The target was curli production assembly protein CsgB from Pseudomonadaceae.

Target sequence: MDRLALFRRGLLAALLLTGHASLHAADLLDNADLAESSFSIVNPAVLALELPSGQTAQVLQQGNDNLAELSQIGEHQLASIVQQGSDQQAFILQQGENQLASILQIGQGNMAAITQIGSDNQAAIAQMGANNNASIEQLGSGLSSSVIQYGSGQHIQIVQHY

Starting minibinder sequence: MEIEAEHESENGIRLRLILDDGRTIEARLSPDSEEGRELIERFFEEFIEEAEEAEENGAEWLEVTVEDENGNFIAARIRIRR

Every structure and every effect on binding described here was predicted by computation, not measured.

Round 1 introduced I25A, I78L and R82F into the starting design, the initial template, and predicted affinity decreased sharply. In binder strand 5, L78 kept the contacts with target S145 and Q160 but lost I158, while terminal F82 lost arginine's hydrogen bond to the backbone of target S141. Position 25, in strand 3, only grazed the target in either form. Both losses could have mattered.

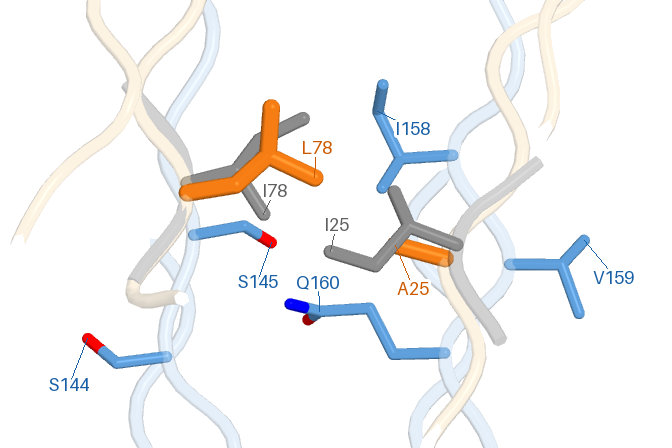
I78L and I25A near target S145, I158, V159 and Q160, with old side chains in gray, new ones in orange and target residues in blue. The close-ups each come from a single predicted structure, whose polar contacts are dashed; the description keeps to bonds found in a majority of the models.

Round 2 combined G36L, F43S and R77Q, which were predicted to impair binding severely. In binder helix 1, L36 gained packing against target G153 and Q154, whereas S43 gave up a marginal contact with target I156. In strand 5, Q77 kept the backbone hydrogen bond to target S146 and met target F39. Removing the large hydrophobic F43 may have destabilized the binder enough to outweigh the new contacts.

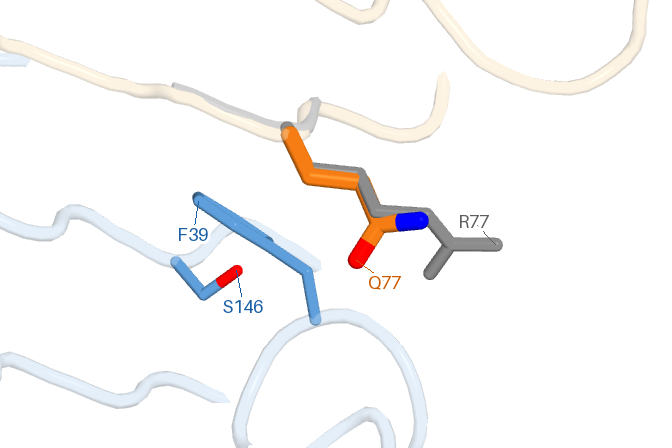
R77Q beside target F39 and S146, with the old binder superimposed on the new pose.

In round 3, F73R alone was expected to reduce affinity greatly. This strand 5 residue retained its backbone hydrogen bond and packing with target Y150, but no longer lay against target I148. A flexible, charged side chain was probably a poor replacement for an aromatic ring on this hydrophobic patch.

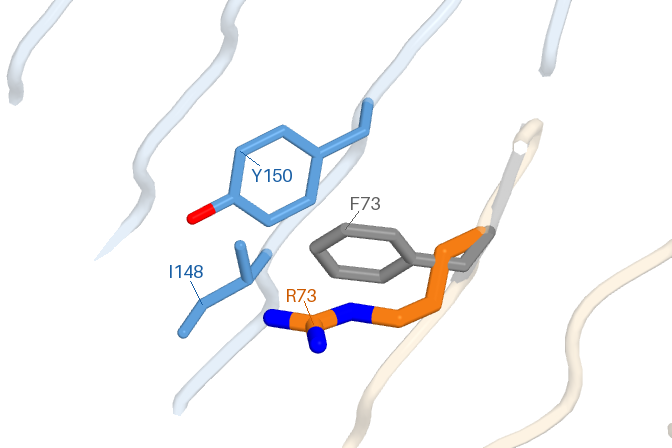
F73R beside target I148 and Y150.

Round 4 tested A75S, also in strand 5, and was predicted to be strongly deleterious. Both residues made a backbone hydrogen bond to target I148, so the contacts did not explain the result. Possibly the added hydroxyl was costly to bury beside a nonpolar side chain.

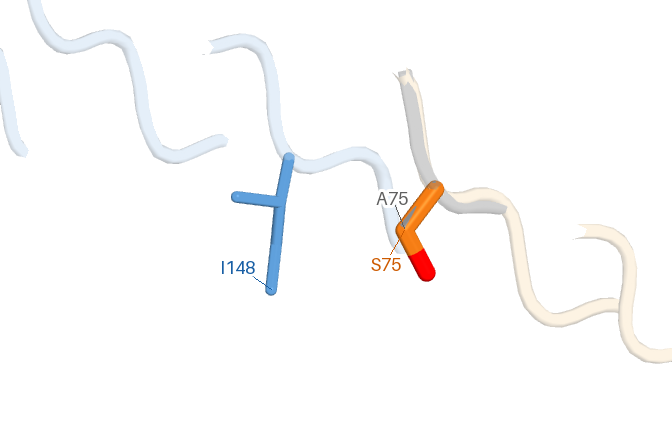
A75S beside target I148.

With E26Y, S30T and A75E in round 5, predicted affinity fell steeply. In the template, the backbones of E26 and S30 in strand 3 bonded to target V159 and H155, and that of A75 to target I148. The variant could not be placed reliably on the target. A charge beside I148 was a plausible liability, although its effect was not isolated.

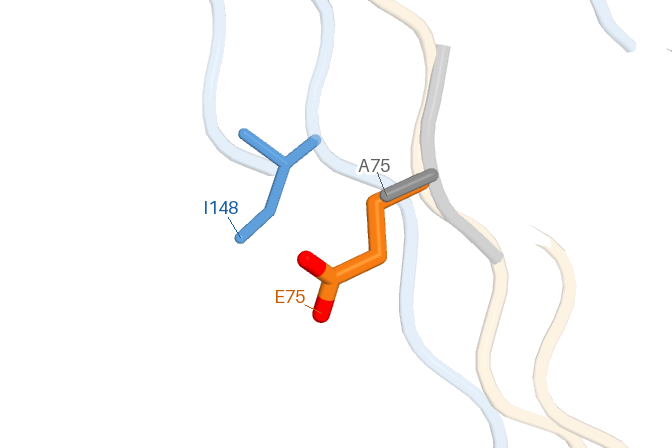
A75E next to target I148.

Round 6 brought T65E, R77F and R82H, which together were predicted to improve binding. In strand 4, where threonine had no stable partner, E65 formed a salt bridge with target R8. F77 preserved the backbone bond to target S146, and H82 packed against target G142 in place of arginine's bond to S141. Binder I78 lost its contact with target Q160. The charge pair or the less polar surface at 77 may have helped, but neither was tested alone. This variant became the template.

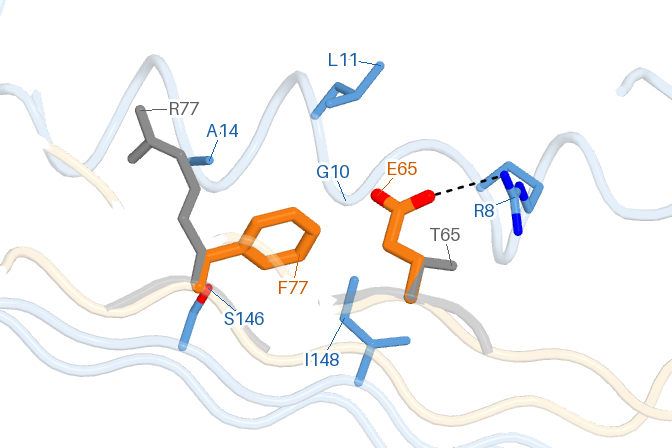
R77F and T65E near target R8, L11, A14, S146 and I148, with the old binder superimposed on the new pose.

Round 7 applied F73R to the new template, and predicted affinity decreased markedly. F73 had rested against target L4, F7, I148 and Y150, whereas arginine held no lasting contact. The binder shifted, and its N72 lost contact with target G151. As in round 3, this largely nonpolar surface appeared to favor the ring.

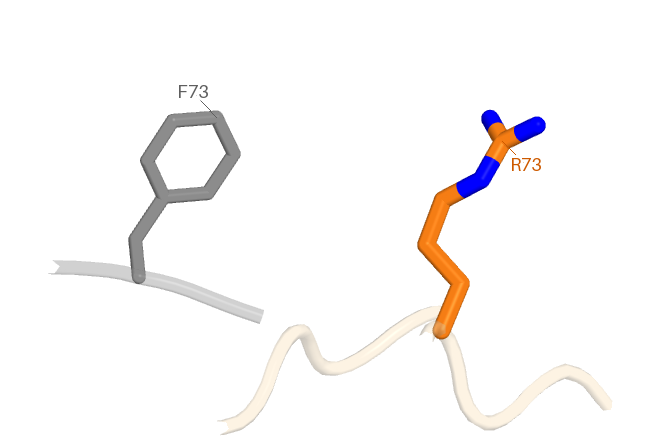
F73R, with the old binder superimposed on the new pose.

Round 8 returned to A75S, which was expected to reduce affinity substantially. Alanine had paired with the backbone of target I148, but the serine variant yielded no trustworthy arrangement of the complex. The same penalty in two templates suggested little tolerance for even a small polar addition.

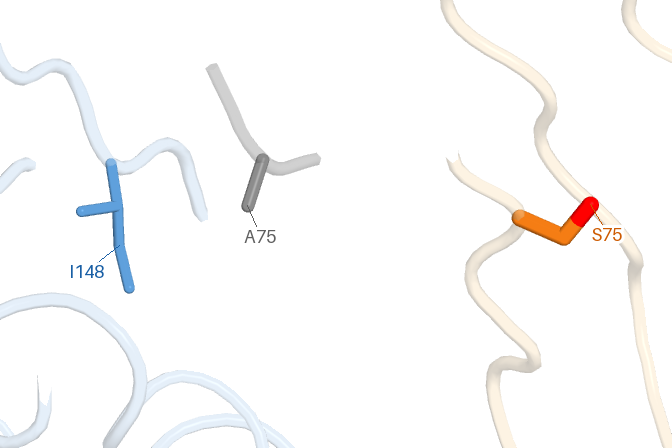
A75S near target I148, with the variant superimposed on the template's pose.

The substitution in round 9, I78V, was predicted to be highly deleterious. Isoleucine had packed against target S145 and I158; valine kept no stable contact. The binder moved, losing the packing of its D32 on target H155 and its R79 on target S144. Valine is only one methylene smaller, so this site probably required a close fit, consistent with the loss of I158 by the differently branched leucine in round 1.

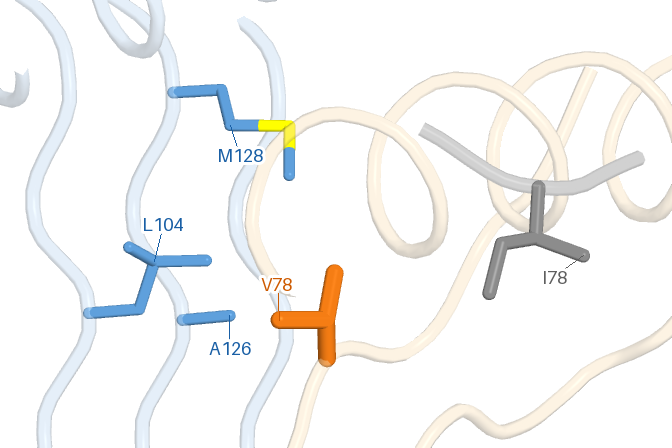
I78V with target L104, A126 and M128, the old binder superimposed on the new pose.

Round 10 joined D21I, D32H and F77N, and was predicted to impair binding. Loop position 21 had no regular partner before or after. In another loop, H32 retained the contacts with target G153 but lost aspartate's hydrogen bond and packing with target H155. N77 still bonded to the backbone of target S146. Losing the H155 interaction or the nonpolar ring at 77 could have accounted for the decline.

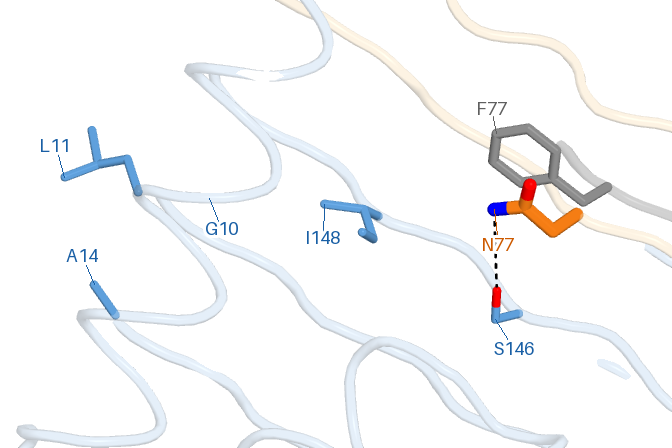
F77N near target G10, L11, A14, S146 and I148.

A75W followed in round 11, and predicted affinity dropped sharply. Where alanine had bonded to the backbone of target I148, no dependable contacts could be assigned to tryptophan because the binder's placement was uncertain. Its bulk may have obstructed strand pairing. Together with the serine and glutamate variants, it suggested that position 75 needed to be both small and nonpolar.

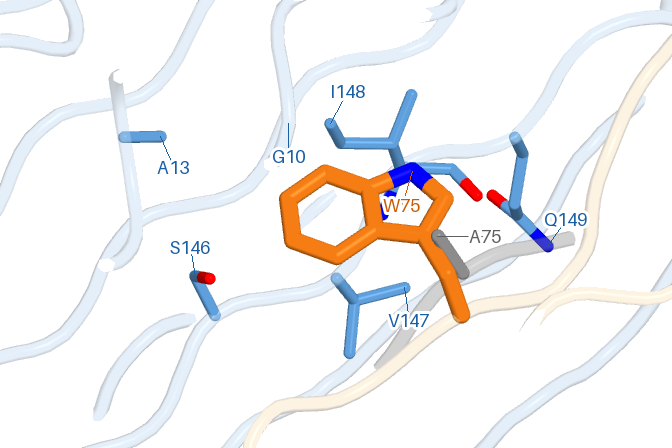
A75W near target S146, V147, I148 and Q149, with the variant superimposed on the template's pose.

In round 12, A27L, F43V and F73M were expected to reduce affinity greatly. L27 in strand 3 gained packing against target I156 and I158, but V43 lost the helix's contact with I156. M73 held target I148 and Y150 while losing L4 and F7, and binder D32 lost its hydrogen bonds to target G153 and H155. The added leucine apparently could not offset these losses, and may itself have disturbed the fit.

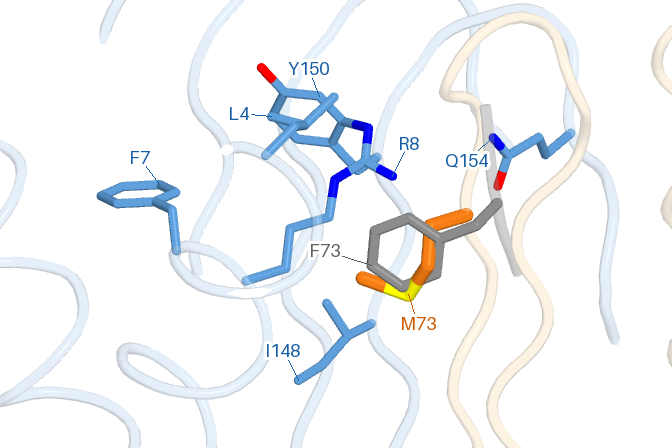
F73M among target L4, F7, I148 and Y150.

Round 13 tested R23Q, which was predicted to be beneficial. In strand 3, arginine had packed against target Y162; glutamine touched both Y162 and L143. Binder D21 also came to rest on target Y162, although D32 lost its packing on target H155. The shorter, neutral side chain probably sat more comfortably beside the leucine and tyrosine. R23Q was carried forward into the template.

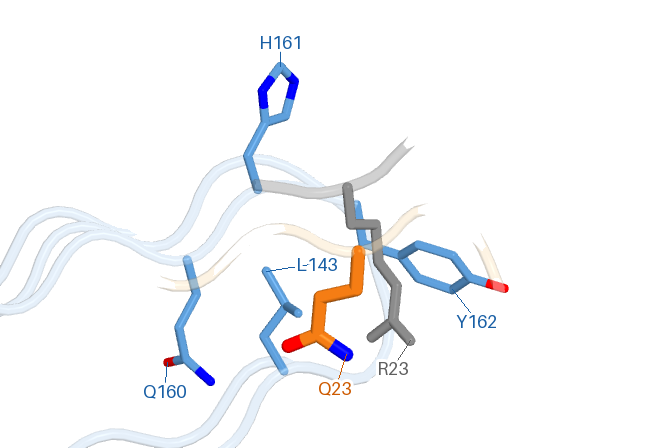
R23Q among target L143, Q160, H161 and Y162.

Round 14 introduced E26I, R28T and E63Y, with a large decrease in predicted affinity. Binder positions 26 and 28 kept their backbone bonds to target V159 and Q157, and position 63 in strand 4 had no persistent target contact in either form. Binder Q23 even gained a hydrogen bond to target Q160. The contacts left this result unexplained; the charged residues may have supported the binder's own sheet.

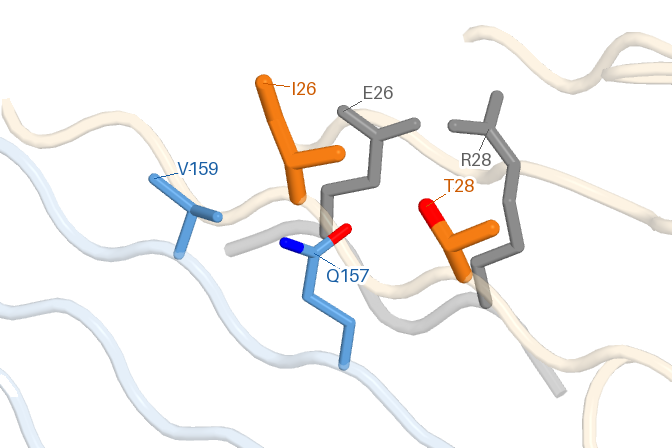
E26I and R28T beside target Q157 and V159.

E65R, F73M and A76G, combined in round 15, were predicted to impair binding severely. In this template E65 no longer held a stable target contact, F73 lay against target I148 and Y150, and A76 only brushed target S146. No reliable complex emerged for the variant. Glycine could have loosened strand 5, but the lost ring and the reversed charge were also possible causes.

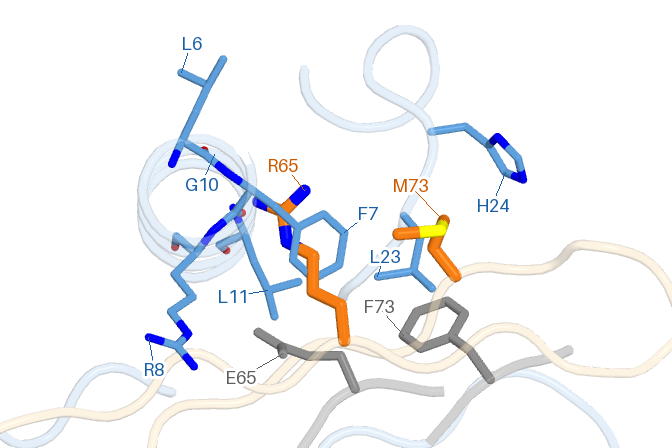
F73M and E65R near target L6, F7, R8 and L11, with the variant superimposed on the template's pose.

Round 16 combined Q23G, E26I and S30N, which were expected to reduce affinity. Lacking a side chain, G23 lost the packing against target L143 and Y162 and only skimmed H161 and Y162. I26 and N30 retained their backbone bonds to target V159 and H155. The lost packing offered the simplest explanation, though E26I, also present in round 14, or S30N could have contributed. The template was retained.

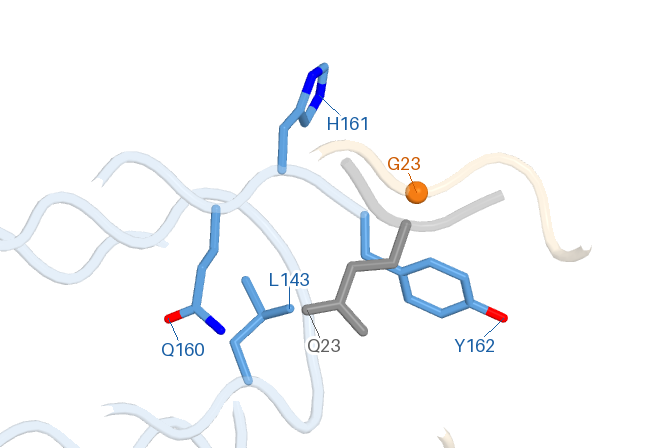
Q23G among target L143, Q160, H161 and Y162.

The best design overall came from round 13 and carried R23Q, T65E, R77F and R82H. Its predicted binding was far better than that of the starting design, and its interface was modelled with confidence.

Final sequence: MEIEAEHESENGIRLRLILDDGQTIEARLSPDSEEGRELIERFFEEFIEEAEEAEENGAEWLEVEVEDENGNFIAAFIRIRH

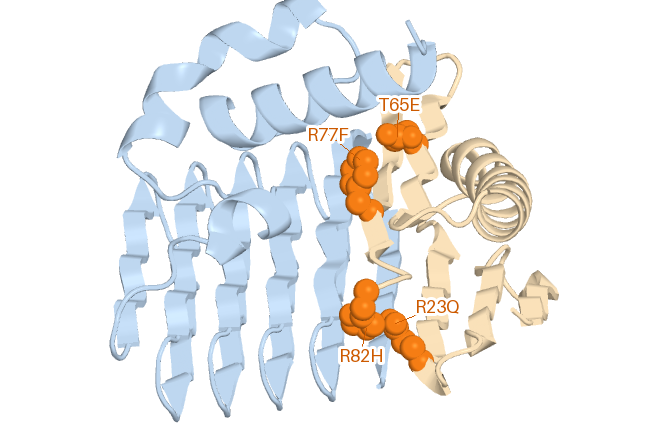
The final complex, with the target in pale blue, the binder in pale orange and side chains that differ from the start as orange spheres.

The predictions favored a binder that paired two of its strands with the C-terminal strands of CsgB. Binder positions 24, 26, 28 and 30 made backbone hydrogen bonds to target H161, V159, Q157 and H155, while positions 73, 75, 77 and 79 bonded to target Y150, I148, S146 and S144. Single substitutions gave the clearest side-chain preferences: aromatic phenylalanine at 73 against target I148 and Y150, small nonpolar alanine at 75 beside I148, isoleucine at 78 against S145 and I158, and neutral glutamine at 23 against L143 and Y162. Binder E65, F77 and H82 were favored only as a group. Support for keeping D32 beside target H155 and F43 against target I156 likewise came from combined substitutions.

The predictions argued against arginine at 73, polarity or bulk at 75 and a shorter side chain at 78, and more tentatively against replacing the binder's charged E26, R28 and E63 together. Backbone pairing alone did not preserve predicted affinity; the side chains along the paired strands also had to suit their surroundings.